The surface that the binder covered on its target, an integrase SAM-like N-terminal domain-containing protein from Anaerotruncus colihominis, was a largely helical face with nonpolar side chains in the middle and basic residues in the bordering loops. The binder was a minibinder of 75 residues. Every structure and outcome described here reflects a computed view of the interface, and none was measured in a laboratory.

Target sequence: MGRRTNTAKWLDTQKRWQINVQKDGQRRTFTCSTPGRNGQRECNRKADAWLDEGISGSVKVADLWQLYLKKCRDTQSRSSYLQIVSVGENYILPIMGRHKIEKVTEGVLQGIIDSAYKHGSYKVDYKQRRPQQLPLSRKTLLNIQAVLLAFIKWCRLQKTTSLRPEDVTIPEGARYRGKI

Starting binder: MSDDEEDKANAALFREFLKENGLLSPEYEADLRALEESGNYMIFGMILHNFRKLPDYPALKRYFRENGRDLDYYQ

Computed backbone of the complex, before any changes:
């Protein structure tokens, strides 16, 4: 049973779900920009997660990421480690690195995937002195997702978040297995 | 100032830079509008990360400093 007495409401003007909860004399607001019932469930889940743990979430994501890299360096192959470093620096940290882990929502995670899909990678064409945007493959997007979700799971194990993503997806425009 | 408020203010200043320099493409307009509509200003960090790779980045840094802001904040 939930500890909440309310549920997330959709704010038409702001295009997001929002819920206000309180615990031990503190109030917090949780939001999710995902429309529909999946967004409502995610918004409610954030509130429930805070009501359950709420104490350790003021740590910056970049600091947690450095600790995660130390763990990966000690437990992964060198090639896997370097891949994790690259995903973090190119796709994860630019969006959430300066923010506290408590601000990270499933919507932010989906936003990281969507941003990587939409913008791809940039390379400088030194002959033309112009940047060139190169699309990412579905395999690369799946790898970014896997790294991102493993990091969030690790953050749960560190008791810094209770976020348990259910519906972080690869955009339909990326190639599907059935279309190979 | 909180990081969220900083991202919002910087996104607004970035829009003005793009407009004044003829760089406010439909794609940038859509990206910036999505930030405003969603309230997820964290995503501005990626927009800036990608813009850093463009030849206009030194001019953007100068514009921000002339307006009292330092893009090294995102480093």
């Amino acid at each position: 049973m939930g500890r909440r007495t309310n549920t997330a409401k959709w704010l038409d003007t702001q295009k997001r779900w929002q819920i206000n909860v309180q615990k031990d004399g503190q109030r917090r607001t949780f939001t999710c920009s995902t429309p529909g019932r999946n967004g409502q469930r995610e918004c409610n889940r954030k509130a429930d997660a805070w009501l359950d743990e709420g104490i350790s979430g003021s740590v910056k994501v970049a600091d947690l990421w450095q600790l995660y890299l130390k763990k990966c360096r000690d437990t992964q192959s060198r090639s896997s480690y370097l891949q994790i470093v690259s995903v973090g620096e190119n796709y994860i940290l630019p969006i959430m690195g300066r923010h506290k882990i408590e601000k990270v929502t499933e919507g932010v995670l989906q936003g990281i995937i969507d941003s990587a899909y939409k913008h791809g990678s940039y390379k400088v064409d030194y002959k033309q002195r112009r940047p060139q945007q190169l699309p990412l493959s579905r395999k690369t997007l799946l790898n970014i997702q896997a790294v991102l979700l493993a990091f969030i799971k690790w953050c749960r194990l560190q008791k810094t978040t209770s976020l348990r993503p259910e519906d972080v997806t690869i955009p339909e425009g990326a190639r599907y297995r059935g279309k190979i | 100032m909180s990081d969220d408020e900083e991202d919002k203010a910087n996104a607004a200043l970035f829009r003005e830079f793009l407009k004044e320099n003829g760089l406010l493409s439909p794609e940038y307009e859509a990206d910036l509008r999505a930030l405003e509509e969603s309230g997820n200003y964290m995503i501005f960090g990626m927009i800036l990360h990608n813009f850093r790779k463009l030849p206009d980045y030194p001019a953007l840094k100068r514009y921000f400093r002339e307006n009292g802001r330092d893009l090294d904040y995102y480093q």

At the start, the binder's third helix laid Met42, Ile43, Met46 and His49 over the target's surface around Pro94 and Ile95. Its first helix faced the target's Arg98 and His99, while the loop after its third helix reached the target's Pro131.

The first variant, Glu37Phe with Lys53Arg, was predicted to underperform the starting design. The binder's Glu37, in the second helix, had made no stable contact, and its Lys53, in the third, had only grazed the target's Tyr122 and Val124. The variant could not be placed reliably on the target, and such sparse contacts did not explain the loss.

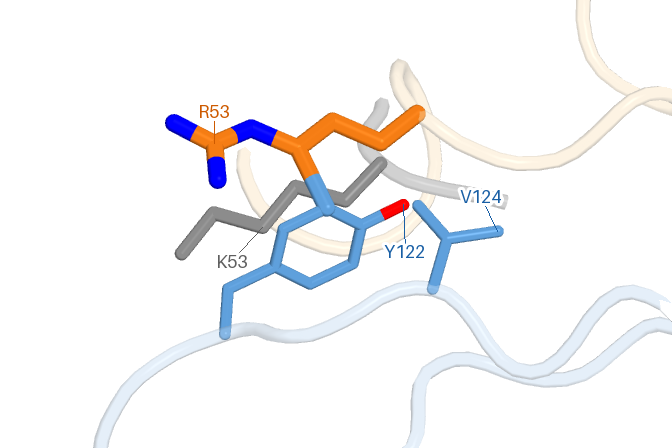
Lys53Arg near the target's Tyr122 and Val124, with the old side chain gray, the new one orange and target residues blue. Each close-up shows one of several predicted models, with close polar atoms joined by dashes; the text goes by what most predictions agree on, which may be fewer bonds.

Glu37Gln with Met46Val yielded a binder predicted to grip less firmly than the starting design. Its position on the target was uncertain. The binder's Met46 had rested against the target's Tyr91, Pro94 and Ile95, and a short, branched valine might not have spanned that patch, although the edit was not tested alone.

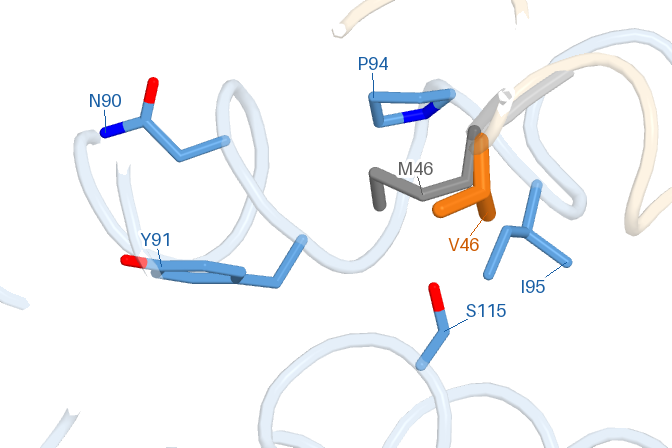
Met46Val, laid onto the earlier design's pose, near the target's Tyr91, Pro94 and Ile95.

The Asp7Lys variant seemed, by computation, to bind less strongly than the best design so far. In the binder's first helix, Asp7 had formed a salt bridge with the target's Arg98 and a hydrogen bond to its His99. Lysine put a positive charge beside that arginine, a likely reason why no dependable pose emerged.

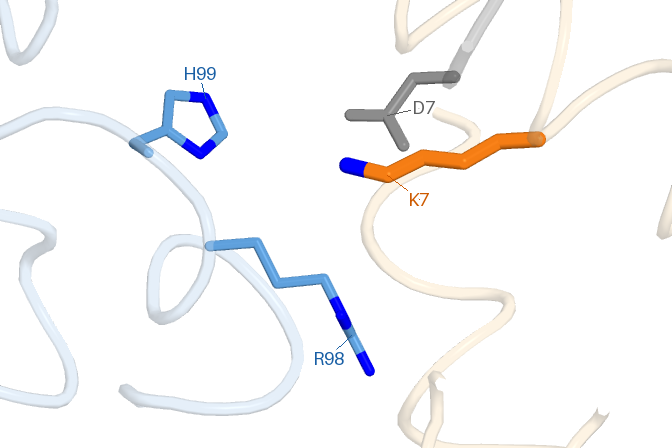
Asp7Lys beside the target's Arg98 and His99.

After Asp7Gln and Leu54Tyr, the binder was predicted to hold on more loosely than the best design so far, and its placement was unresolved. Glutamine could form hydrogen bonds but lacked the charge for a salt bridge with the target's Arg98. Tyrosine brought a polar hydroxyl to the binder loop where Leu54 had touched the target's Pro131. Either edit could have been costly.

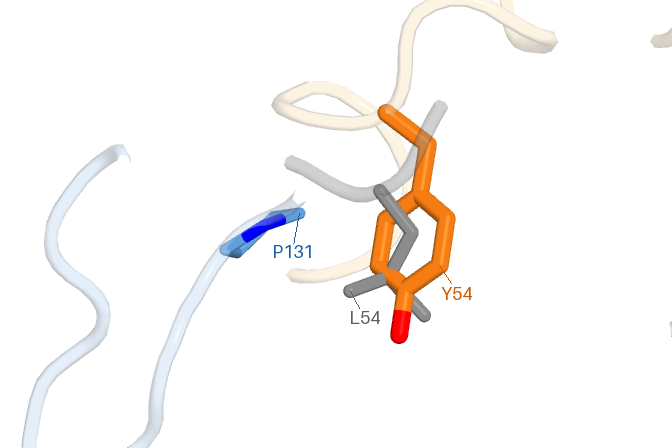
Leu54Tyr beside the target's Pro131.

Met42Ala with Asn50Ser was predicted to fall short of the best design so far. Both edits shortened side chains on the binder's third helix: Met42 had reached the target's Ile95, His99, Lys103 and Val108, and Asn50 its Tyr122. Lost contact area at either site might explain why the variant found no settled position.

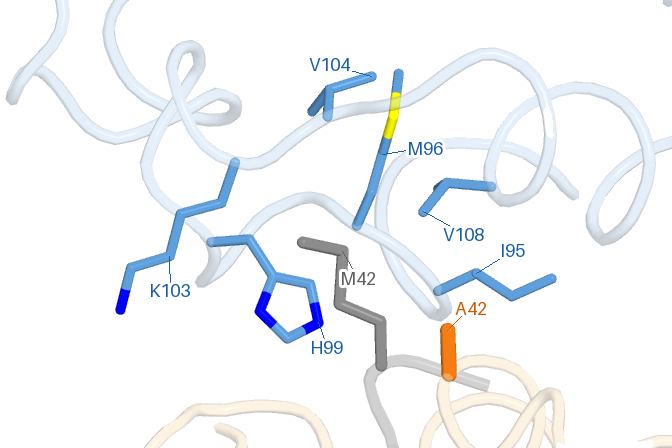
Met42Ala among the target's Ile95, His99, Lys103 and Val108.

Ser38Gln with Lys53His gave a binder with a weaker predicted grip than the best design so far, and an uncertain pose. The binder's Ser38, in the second helix, had no lasting contact, and its Lys53 only skimmed the target. Both variants that replaced this lysine had lost ground, but each carried another edit, so the cause remained open.

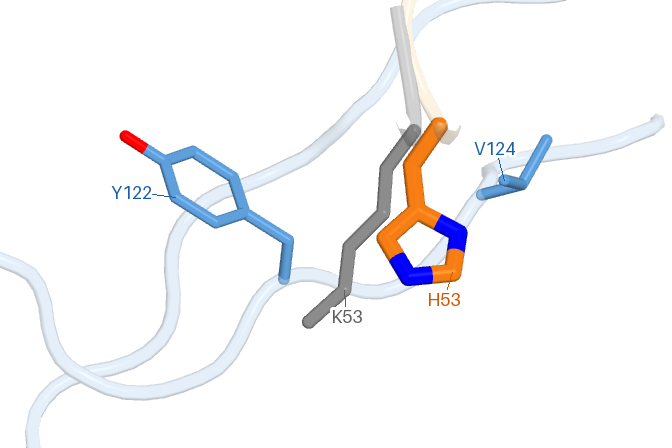
Lys53His, laid onto the earlier design's pose, near the target's Tyr122 and Val124.

The variant with Met42Ser and Ile43Leu appeared in the model to bind about as strongly as the best design so far. The binder's Ser42 traded methionine's packing for a backbone hydrogen bond with the target's Arg98 and a hydrogen bond to its His99, which also switched partners from the binder's Asp7 to Asp3. Leu43, like isoleucine, touched the target's Ile95 and Gly111. Polar bonds may have offset the lost packing, but neither edit was kept.

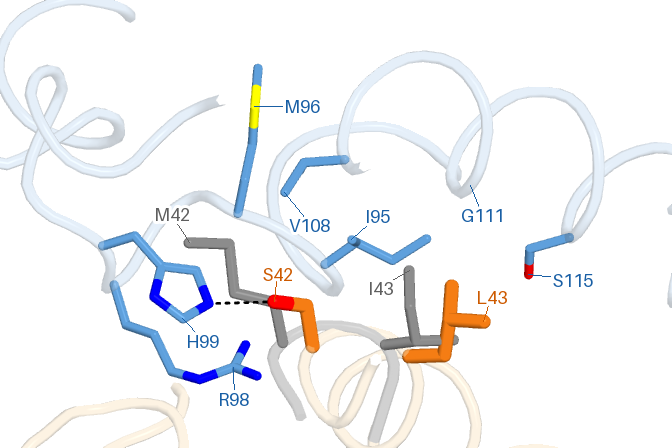
Met42Ser and Ile43Leu near the target's Ile95, Arg98, His99 and Gly111.

After Leu54Phe and Asp56Glu, the binder was predicted to hold on far more tightly than the starting design, and both edits were carried forward. Leucine had touched only the target's Pro131, whereas Phe54 also reached its Tyr122. In the binder's fourth helix, Asp56 had lacked a stable partner, but the longer Glu56 formed a salt bridge with the target's Arg130. The binder's Lys53 and Pro55 gained contacts with Pro131 and Arg130, respectively. Ring packing and charge pairing together plausibly secured this edge.

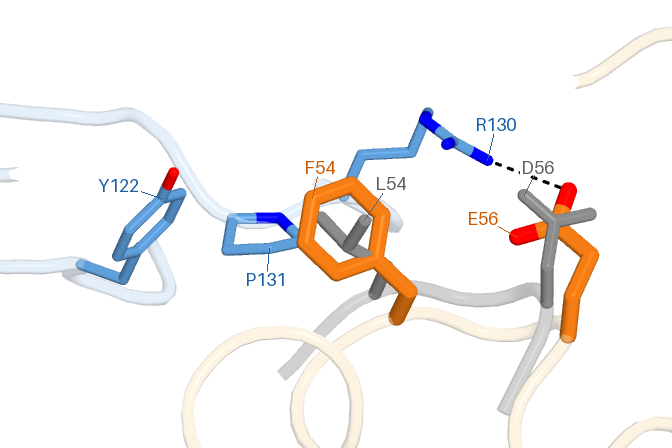
Leu54Phe and Asp56Glu with the target's Tyr122, Arg130 and Pro131.

Phe54Tyr was predicted to perform far worse than the best design so far. The binder's ring kept its contact with the target's Pro131 but lost Tyr122, and a new contact between the binder's Met42 and the target's Met96 did not compensate. Since only a hydroxyl had been added, the site probably could not accommodate its bulk or polarity without shifting the ring.

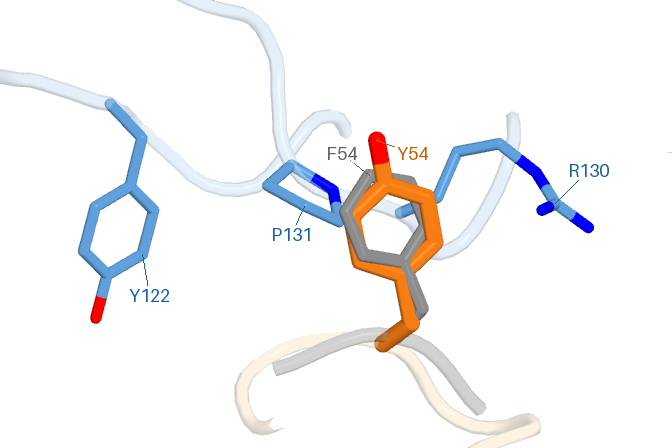
Phe54Tyr near the target's Tyr122, Arg130 and Pro131.

Asp3Thr with Asp7Ile produced a binder expected to grip far less firmly than the best design so far. It could not be positioned with confidence. Both aspartates of the binder's first helix had paired with the target's Arg98 and touched its His99, so removing them together probably left that basic loop short of acidic partners.

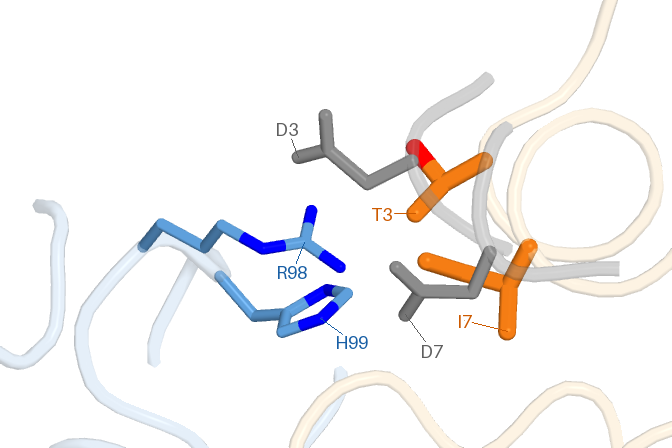
Asp3Thr and Asp7Ile, laid onto the earlier design's pose, by the target's Arg98 and His99.

The Asn50Leu and Tyr74Leu variant seemed, in the prediction, to bind less strongly than the best design so far. The binder's Leu50 met the target's His119 instead of Tyr122, and its Phe54 lost Tyr122 too. Near the binder's C-terminus, Leu74 gave up tyrosine's contact with the target's Arg98. These losses apparently outweighed the gains, among them a salt bridge from the binder's Glu6 to Arg98.

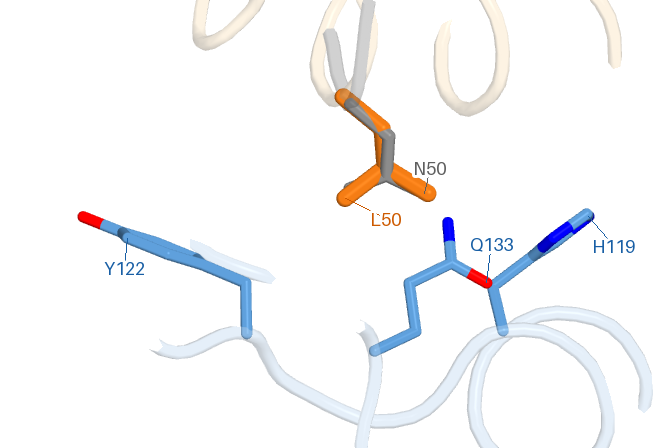
Asn50Leu near the target's His119 and Tyr122.

After Asn40Gln and Met46Glu, the modelled hold was far looser than that of the best design so far, with no trustworthy pose. Asn40, in the loop before the binder's third helix, had only brushed the target's Gly107 and Val108. Glu46 seemed the likelier cause, since burying a charge against the target's Tyr91, Pro94 and Ile95 would cost it its surrounding water.

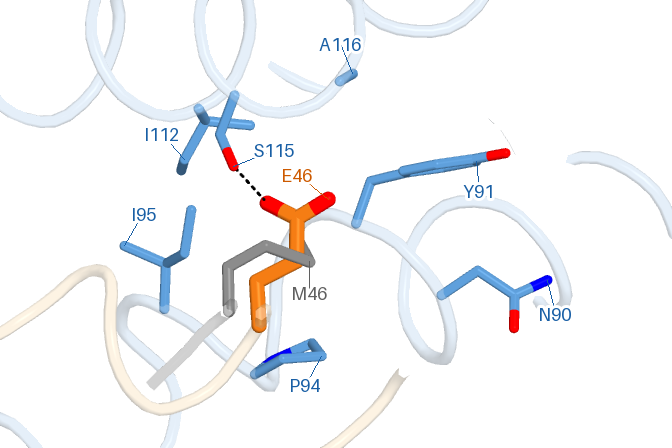
Met46Glu by the target's Tyr91, Pro94 and Ile95.

Ile43Leu with His49Asn ranked far below the best design so far in predicted binding, and its placement was doubtful. The binder's Ile43 had touched the target's Ile95 and Gly111, and its His49 had leaned on Pro94. Leucine had preserved those contacts earlier, so suspicion fell on asparagine, which had no ring to set against the proline.

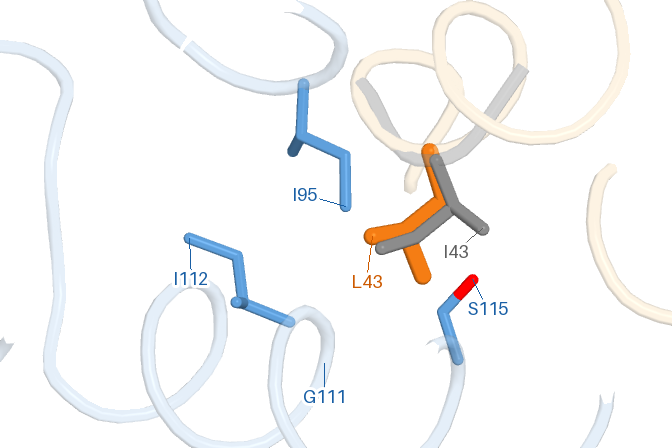
Ile43Leu near the target's Ile95 and Gly111.

Asn40Ile with Met46Ile yielded a far weaker predicted grip than that of the best design so far. The binder's Ile40 settled against the target's Gly107 and Val108. Its Ile46, however, touched Ile95 and Ser115 while losing Tyr91 and Pro94, and its Ile43 slipped from Ile95 to Ile112. As with valine, branching near the backbone may have made a poor substitute for methionine's flexible reach.

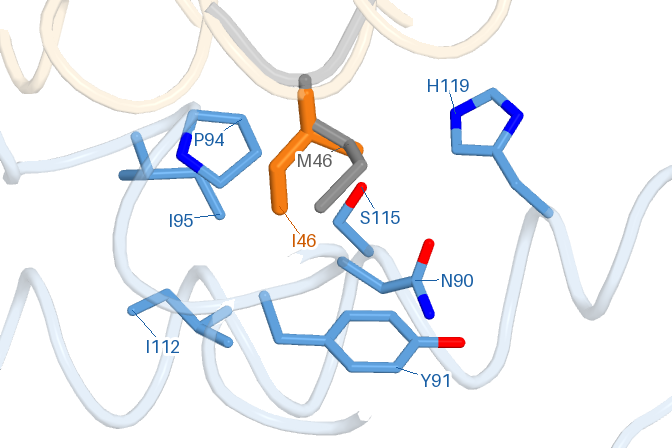
Met46Ile near the target's Tyr91, Pro94, Ile95 and Ser115.

The His49Val variant was computed to bind far less strongly than the best design so far, and it had no reliable pose. This lone edit showed that the binder's His49 mattered, despite its modest contact with the target's Pro94. With polar asparagine and nonpolar valine both in losing variants, the histidine ring's shape and reach seemed important.

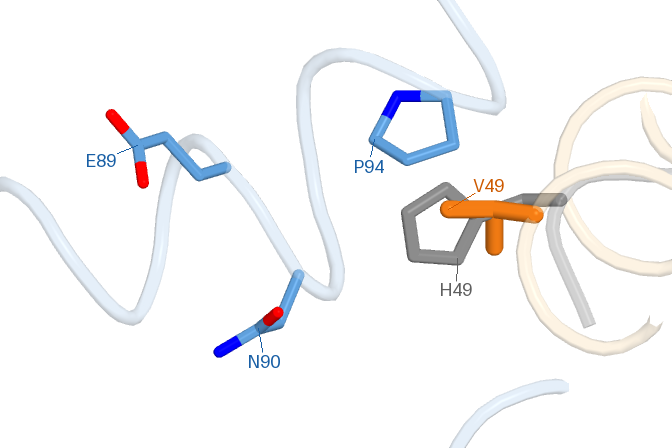
His49Val near the target's Glu89, Asn90 and Pro94.

After Met42Leu and Pro55Lys, the binder was expected to hold on far more loosely than the best design so far. Its Leu42 kept the target's Val108 and gained Ile95, but lost His99 and Lys103. Lys55 lost proline's contact with the target's Arg130, perhaps through repulsion or a floppier loop. The binder's Ile43 also left Ile95 and Gly111, and its Phe54 left Tyr122, suggesting a widespread disturbance.

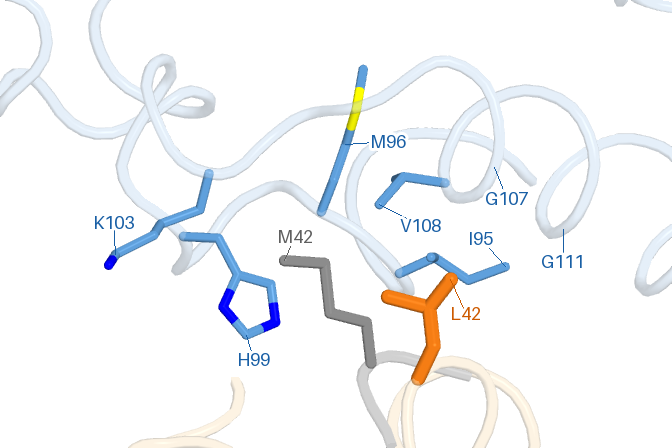
Met42Leu among the target's Ile95, His99, Lys103 and Val108.

Asp3Thr with Tyr74Ile was predicted to outperform the best design so far, and both edits were kept. The binder's Thr3 gave up a salt bridge but nestled against the target's Arg98 and His99, while its Glu6 gained a bridge to Arg98. Ile74 maintained contact with that arginine, although the binder's Tyr73 lost it. Neither edit could be credited alone, but the result suggested that Asp7Ile had been the costly partner of Asp3Thr earlier.

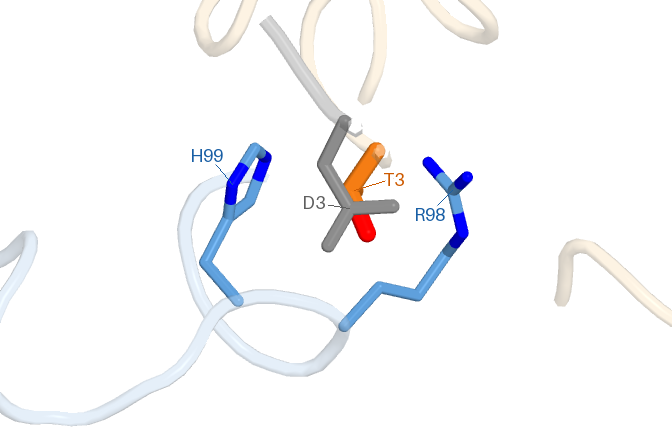
Asp3Thr beside the target's Arg98 and His99.

Ile43Leu alone gave a binder predicted to grip more firmly than the best design so far, and it was retained. Leucine touched the same target residues, Ile95 and Gly111, while the binder's Met42 exchanged Lys103 for Ile95 and Met96. Moving the branch farther from the backbone may have let the helix seat better, although the Met96 contact had also appeared in losing variants.

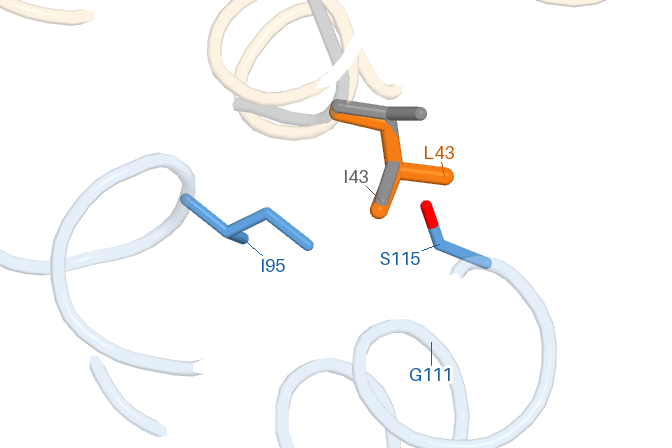
Ile43Leu by the target's Ile95, Gly111 and Ser115.

This variant was the best overall, carrying Asp3Thr, Ile43Leu, Leu54Phe, Asp56Glu and Tyr74Ile. Its interface was modelled with confidence, and its predicted binding was far better than the starting design's.

Final binder: MSTDEEDKANAALFREFLKENGLLSPEYEADLRALEESGNYMLFGMILHNFRKFPEYPALKRYFRENGRDLDYIQ

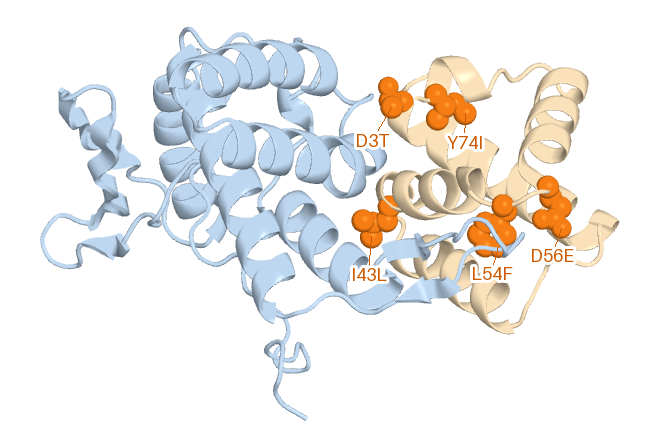
The final complex, with the target pale blue, the binder pale orange and side chains that differ from the start as orange spheres.

The predictions favored a binder that covered the target's Tyr91, Pro94, Ile95 and Val108 with a flexible Met46, Leu43 and the ring of His49. Met42 served there too, though a variant with serine held level. At one edge they favored an acidic Asp7 facing the target's Arg98 and His99, accompanied by Thr3, Glu6 and Ile74. At the other they favored Phe54 against the target's Tyr122 and Pro131, with Pro55 and a long, acidic Glu56 at Arg130. They argued most directly against a positive charge at binder position 7, valine at 49 and tyrosine at 54. Less certainly, since other edits came along, they disfavored neutral residues at 7, branched or charged residues at 46, and lysine at 55.